Designing a nanobody against a ParB-like nuclease domain

How does a binder grip a surface that is partly greasy and partly charged? That was the problem posed by this site on a ParB-like nuclease domain-containing protein from Burkholderiaceae. Small alanines and an aromatic ring lay among acidic side chains and an arginine, so covering the nonpolar parts risked taking water away from the charges. All structures and outcomes here reflect a prediction model's reading of the interface, and none was measured in a laboratory.

The target sequence: MNCPLVDDDTIQAYARAVIEAEGFAAFRPTAPAYRYAVAGLSSERFPPERLHTLPIAEIEPPLRDVGVALFPRAKRILDGMLRGDALPPIYLELLPEIPGPYRYRTTDGFHRFHLSRVLSFSQIPAIVWLSFE

The starting nanobody: QVQLQESGGGLVQAGGSLRLSCKASGITVSKFVMTWYRQAPGKERELVALIAKNGIIVTVDSVKGRFTISRDNVQNTVYLEMNNLKPEDTAVYYCNAYQTKLNENYWGQGTQVTVSS

Structure prediction before any mutation:
Amino acid sequence: MNCPLVDDDTIQAYARAVIEAEGFAAFRPTAPAYRYAVAGLSSERFPPERLHTLPIAEIEPPLRDVGVALFPRAKRILDGMLRGDALPPIYLELLPEIPGPYRYRTTDGFHRFHLSRVLSFSQIPAIVWLSFE
Amino acid sequence: QVQLQESGGGLVQAGGSLRLSCKASGITVSKFVMTWYRQAPGKERELVALIAKNGIIVTVDSVKGRFTISRDNVQNTVYLEMNNLKPEDTAVYYCNAYQTKLNENYWGQGTQVTVSS
């Protein structure tokens, strides 16, 4: 059955089109990851020791229908990254058994993930949700 | 050698139609995300429409219902059918072929579309 989700090549092509339309095609990062803040996060739910800056290459790309809402807030996120504004970290879960190269899966922050990757950041600020059983 | 050759541009009156073609050589279009971009003078290049490897189509709102992207895998060609053209559609139109795994990103030379008011 044909799935409505698109492949990663399509998401990256669309993300590249977005950064070109916003004037970011020649952007080069000056740090490994975008600047982050955790303002408003509960330390009980999201303790600071779970905050990491992790290699994007170890994170499974989230897949979405490109035509639905891939980048509805892309300009605001891109402007924040350009100005060096502090943006929220993304949320990851650790993959328990990995048949491929990825250690993590994104559970929230899909726009920041795809925009970080297309802007050539090597890392991304993330909160990792670990299972302690 | 990889080459993308656009054709079919020209001068047309508002309300008119054009069909752009992008003939590819050196690649197989069905293995790439194929995209039409346009760039008006003094503006950034912008996406118009794309067709994914699996055939899913994305079209920007400003041209939805007026422009149709399609792909002919036998002719190894991608088309942009443009109807109800408006002066703001005036631009150089570029064909692009992209895939991540091989870090391949190819551009055509562009074809001019001019819509007279």
């Amino acid at each position: 059955m044909n799935c409505p989700l698109v492949d990663d090549d399509t998401i990256q092509a669309y993300a590249r089109a977005v950064i070109e339309a916003e004037g970011f095609a020649a952007f080069r990062p000056t740090a490994p990851a975008y600047r982050y803040a955790v303002a408003g996060l509960s330390s009980e739910r999201f303790p600071p020791e779970r905050l990491h800056t992790l290699p994007i290459a170890e994170i499974e790309p989230p897949l979405r229908d490109v035509g639905v809402a891939l980048f509805p807030r892309a300009k605001r996120i891109l402007d924040g990254m350009l100005r060096g504004d502090a943006l929220p970290p993304i949320y990851l879960e650790l993959l328990p058994e990995i048949p491929g190269p990825y250690r993590y899966r994104t559970t929230d922050g899909f726009h920041r993930f795809h925009l970080s990757r297309v802007l050539s950041f090597s890392q991304i600020p993330a909160i990792v949700w670990l299972s302690f059983e | 050698q990889v080459q993308l050759q656009e054709s079919g541009g020209g001068l047309v009156q508002a309300g008119g139609s054009l069909r752009l073609s992008c003939k590819a050589s050196g690649i197989t279009v069905s293995k790439f995300v194929m995209t039409w971009y346009r760039q008006a003078p003094g503006k950034e290049r912008e996406l118009v429409a794309l067709i994914a490897k699996n055939g899913i189509i994305v079209t920007v709102d400003s041209v939805k219902g007026r422009f149709t992207i399609s792909r002919d895998n036998v002719q190894n060609t991608v088309y942009l059918e443009m109807n109800n053209l408006k002066p703001e559609d005036t631009a150089v139109y570029y064909c692009n072929a992209y895939q991540t795994k091989l870090n391949e990103n190819y551009w055509g030379q562009g074809t001019q579309v001019t819509v007279s008011s």

Residues are numbered sequentially along each chain, with no antibody numbering scheme. In the starting model, the nanobody's CDR1 and CDR3 met a target helix between D9 and R16. CDR2 reached from that helix to the loop around target P4 and V6, while framework residues lay against target A17 and A21.

Round 1. With A52G/I56Y/V58I, all in CDR2, the design came out ahead in the prediction. Binder I56 had rested on target P4 and V6, and the broader tyrosine added L5 and G67. I58 kept the valine's contact with target Y14, while G52 largely withdrew from target T10. Binder K53 lost its salt bridge to D7, and binder E44 left A21 and G23. Wider coverage of the loop plausibly outweighed these losses, though the mutations were not separated. This became the current lead.

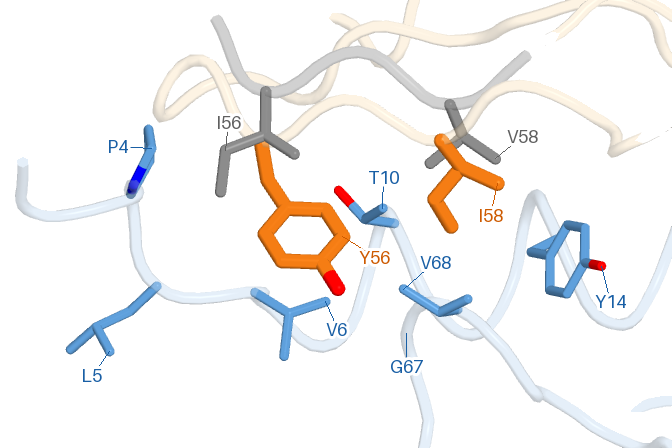
I56Y/V58I near target P4, L5, V6, Y14 and G67, with old side chains gray, new ones orange and target residues blue. Here and below, any dashes link polar atoms that lie close in one sampled model; only those that persist from model to model count as bonds in the text.

Round 2. Y98D/Q99R, in CDR3, was far inferior to the current lead by the score. Binder Y98 had lain across target Q12, A13 and R16, whereas Q99 only grazed D9. Aspartate near R16 and arginine near D9 looked complementary, but the model found no reliable binding arrangement. Charge pairing may have been a poor substitute for the ring's broad surface.

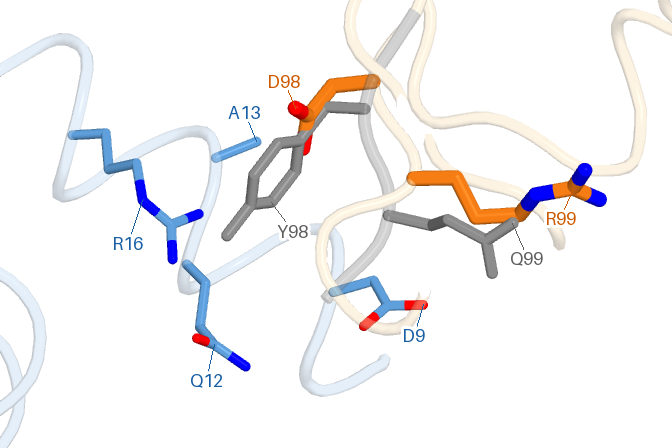
Y98D/Q99R beside target D9, Q12, A13 and R16.

Round 3. Predicted affinity fell sharply with V33S/T100V/N103G. In CDR1, V33 had covered target D9 and A13. In CDR3, T100 had hydrogen-bonded to D9 and touched Q12, while N103 had no lasting contact. The variant could not be placed confidently, so the costs of lost packing, a lost hydroxyl and a more flexible loop could not be told apart.

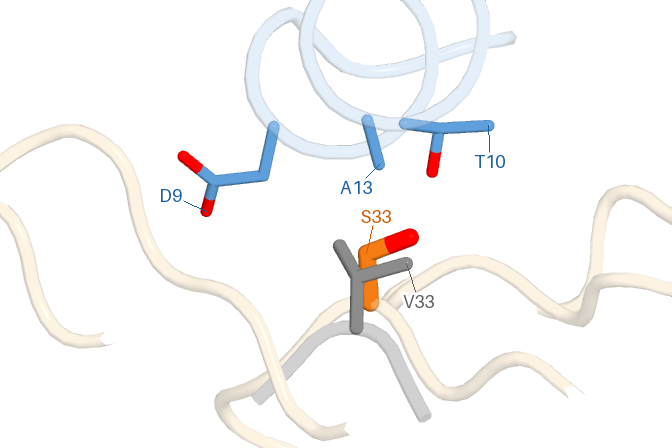
V33S beside target D9, T10 and A13.

Round 4. G52Y/K53L/Y98D came out far behind in the prediction, with no dependable pose. In CDR2, a bulky ring replaced a glycine close to target T10, and leucine removed the charge that had paired with target D9. CDR3 again lost its ring over the helix. Crowding, lost attraction or lost packing could each have contributed.

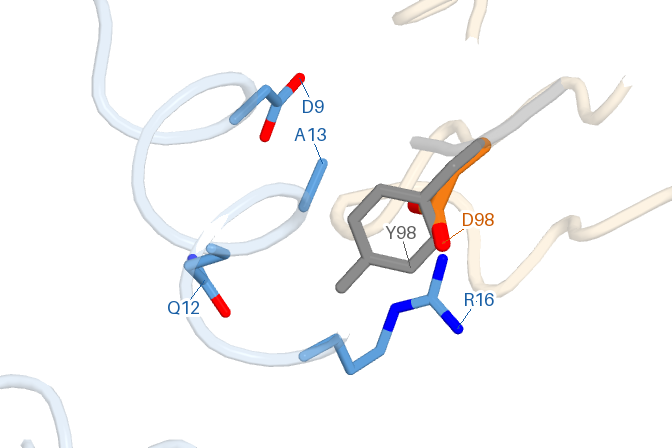
Y98D, laid onto the earlier design's pose, with target D9, Q12, A13 and R16.

Round 5. For L50A/Y56H/Y98W, predicted affinity dropped steeply. Alanine shortened the CDR2 leucine that had met target Y14, histidine put a smaller ring at the target loop, and tryptophan put a larger one at the helix. The placement was uncertain, but keeping positions 56 and 98 aromatic was not enough in this combination.

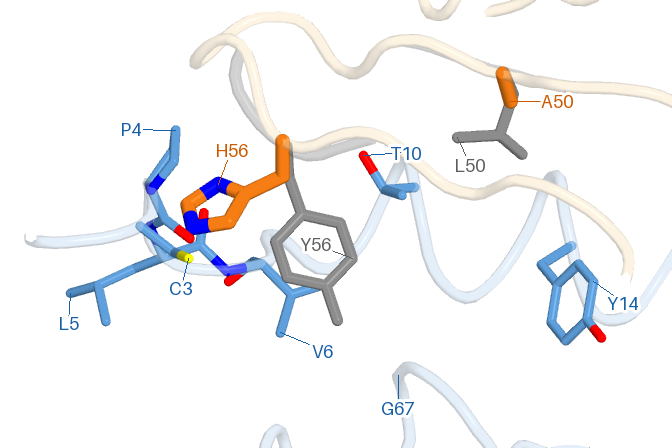
Y56H/L50A, laid onto the earlier design's pose, with target P4, L5, V6, Y14 and G67.

Round 6. Y56A/Y98D/Q99N was far inferior by the score. It stripped the binder of the tyrosines covering the target's loop and helix, and shortened the glutamine at the edge of target D9. No convincing complex emerged, probably because too much contact surface had gone at once.

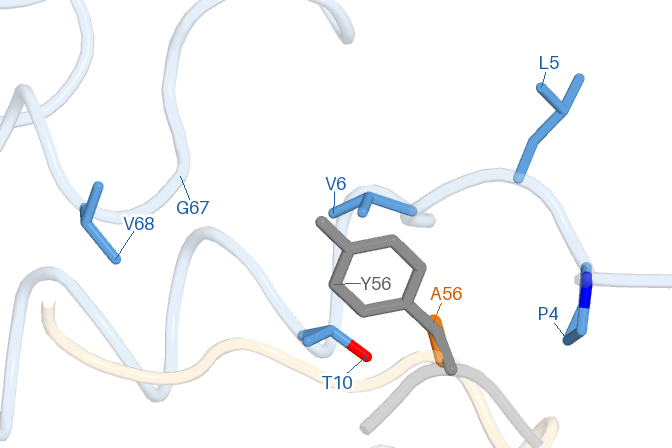
Y56A near target P4, L5, V6 and G67.

Round 7. V33S/T100V came out well behind the current lead in the prediction, again without a trustworthy pose. Binder N103 was intact this time, so the glycine was not needed to explain round 3. In this background, changing the two binder residues beside target D9 was sufficient.

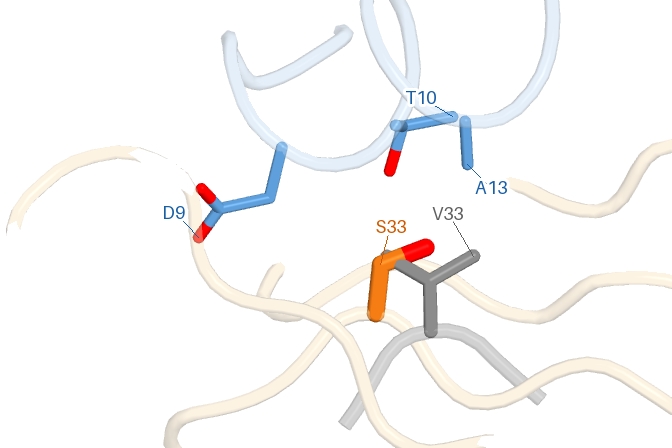
V33S with target D9, T10 and A13.

Round 8. With Y56F/I58V in CDR2, predicted affinity fell. Valine still met target Y14, as isoleucine had. Phenylalanine, however, retained only V6 from the tyrosine's contacts with target P4, L5, V6 and G67. The hydroxyl may have helped seat the ring, although the smaller residue at 58 could also have mattered.

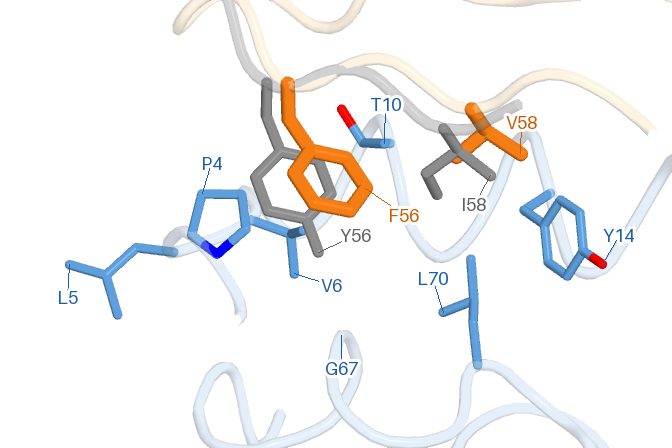
Y56F/I58V near target P4, L5, V6, Y14 and G67.

Round 9. The CDR3 pair Y98I/T100L was inferior by the score. Isoleucine merely brushed target A13, where tyrosine had spanned Q12, A13 and R16. Leucine kept the threonine's contact with Q12 but gave up its hydrogen bond to D9, and binder Y56 slipped off target L5. These nonpolar replacements apparently fitted the helix less well.

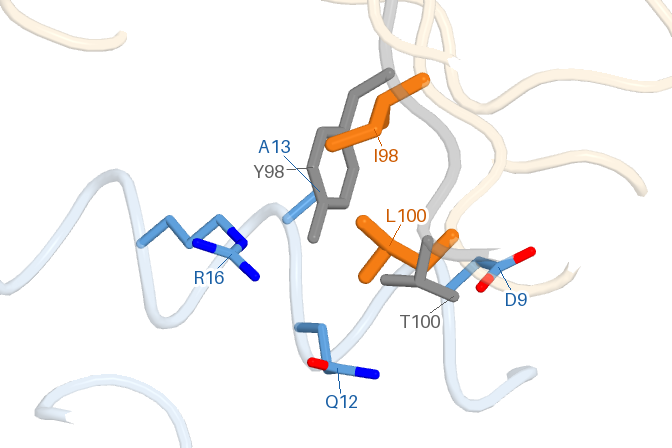
T100L/Y98I beside target D9, Q12, A13 and R16.

Round 10. N96W/Y98L/N105K, also in CDR3, came out far behind in the prediction. Tryptophan added bulk where N96 had no regular contact, leucine replaced the ring on the helix, and lysine put a positive charge where N105 had skimmed target R16. Repulsion or poorer packing might have been responsible, but the pose was too uncertain to say.

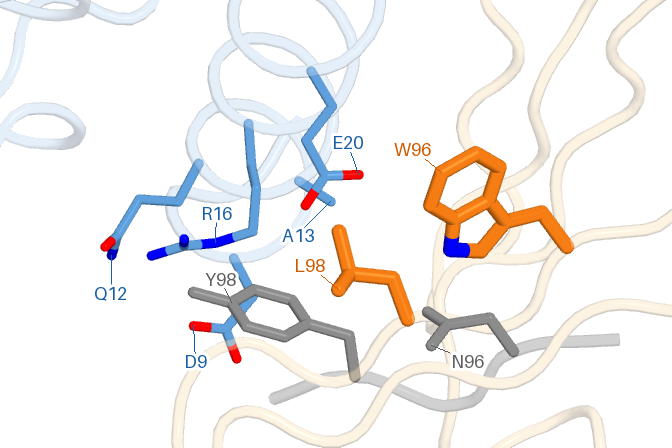
Y98L/N96W near target Q12, A13, R16 and E20.

Round 11. Predicted affinity rose with the CDR3 mutations T100S/N105T. Serine lost the threonine's packing on target Q12, but kept a hydrogen bond to D9 and added another involving the backbone. T105 gave up the faint contact with target R16, and binder Y98 gained a hydrogen bond to that arginine. The extra polar pairing may have helped, and both mutations entered the current lead.

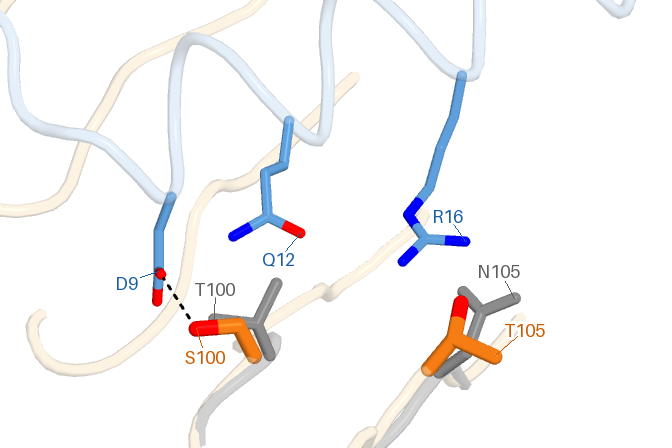
T100S/N105T with target D9, Q12 and R16.

Round 12. V29F/V33S/S100V was superior by the score and became the current lead. V100 traded the serine's hydrogen bonds for packing on target D9, Q12 and A13, as S33 in CDR1 drew back from the helix. Binder Y37 gained target E20 and binder L50 gained A13, though Y98 lost Q12 and its hydrogen bond to R16, and binder E44 approached the like-charged E22.

Why had S33 with V100 fared so differently in round 7? The designs differed only by F29 in CDR1 and T105 in CDR3, neither of which held a steady target contact. An indirect effect on loop shape was possible, but the contacts did not explain the reversal.

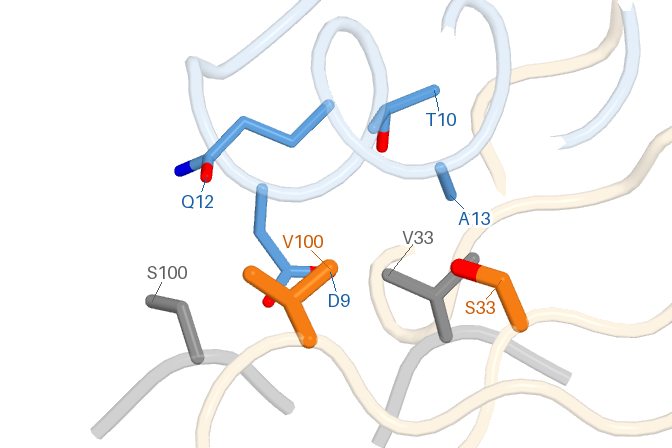
S100V/V33S beside target D9, T10, Q12 and A13.

Round 13. Y56N/Y98G sent predicted affinity far below that of the current lead. Asparagine kept target V6 and T10 but lost L5, and glycine abandoned A13 and R16. Binder N54 lost its hydrogen bond to the L5 backbone, while V100 shifted from D9 toward R16. Removing both rings seemed to loosen their neighbors too.

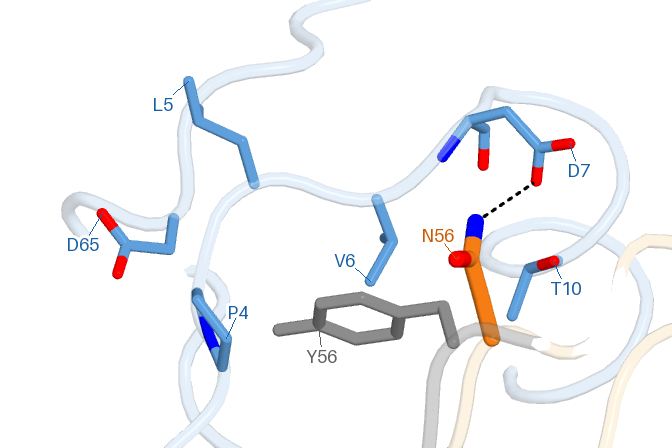
Y56N near target L5, V6, D7 and T10.

Round 14. S33D/G55D came out far behind in the prediction and had no credible pose. Binder S33 had lightly touched target D9 and A13, and G55 in CDR2 had grazed P4. Added negative charge near the target's aspartates was a likely cause, although losing glycine might also have strained the turn.

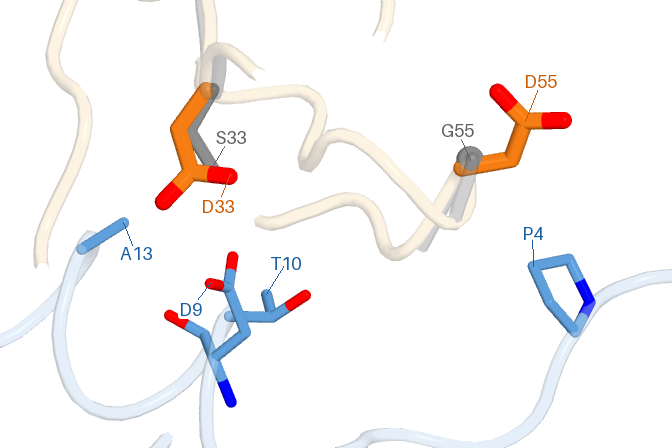
S33D/G55D, laid onto the earlier design's pose, with target P4, D9, T10 and A13.

Round 15. K53N/N54R, in CDR2, was inferior by the score. N53 lost the lysine's salt bridge to target D9. Binder N54 had hydrogen-bonded to target D7, T10 and the L5 backbone, whereas arginine simply leaned on D7. Although E44 moved clear of target E22, relocating the positive charge apparently sacrificed too much well-placed polar bonding.

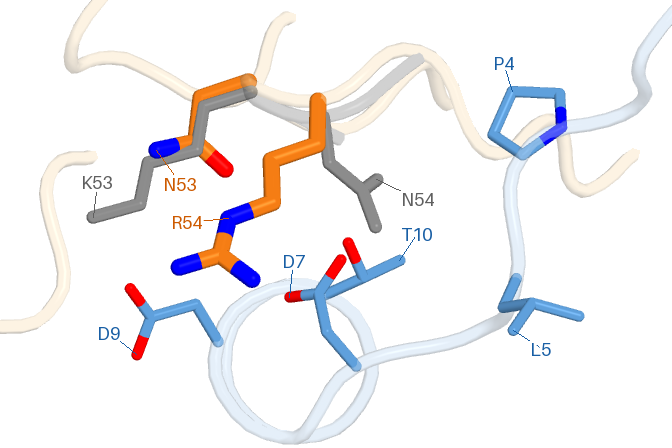
N54R/K53N near target L5, D7, D9 and T10.

The best design was therefore that of round 12, far superior to the start by the score and with a confidently modelled interface. It carried V29F/V33S/A52G/I56Y/V58I/T100V/N105T.

Its sequence: QVQLQESGGGLVQAGGSLRLSCKASGITFSKFSMTWYRQAPGKERELVALIGKNGYIITVDSVKGRFTISRDNVQNTVYLEMNNLKPEDTAVYYCNAYQVKLNETYWGQGTQVTVSS

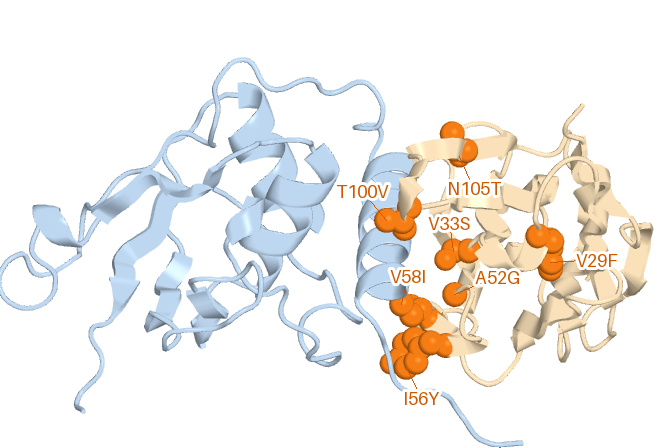
The final complex, with the target pale blue, the binder pale orange and side chains that differ from the start shown as orange spheres.

What, then, did this target want? The predictions favored two binder tyrosines, Y56 on the loop at L5 and V6, and Y98 across A13 and R16. Every variant replacing either came out behind, though always alongside other mutations. They also favored nonpolar L47, L50 and I58 around target Y14, with framework Y37 farther along the helix. The acidic patch was best met by a positive K53 at D9 and a short hydrogen-bonding N54 at D7 and T10.

Position 100 suited a compact side chain, either serine to bond with D9 or valine to pack, but valine with S33 was favored only when F29 and T105 were also present. The predictions argued against shrinking the tyrosines, disturbing the K53 and N54 pair, or adding acidic residues near the target's aspartates.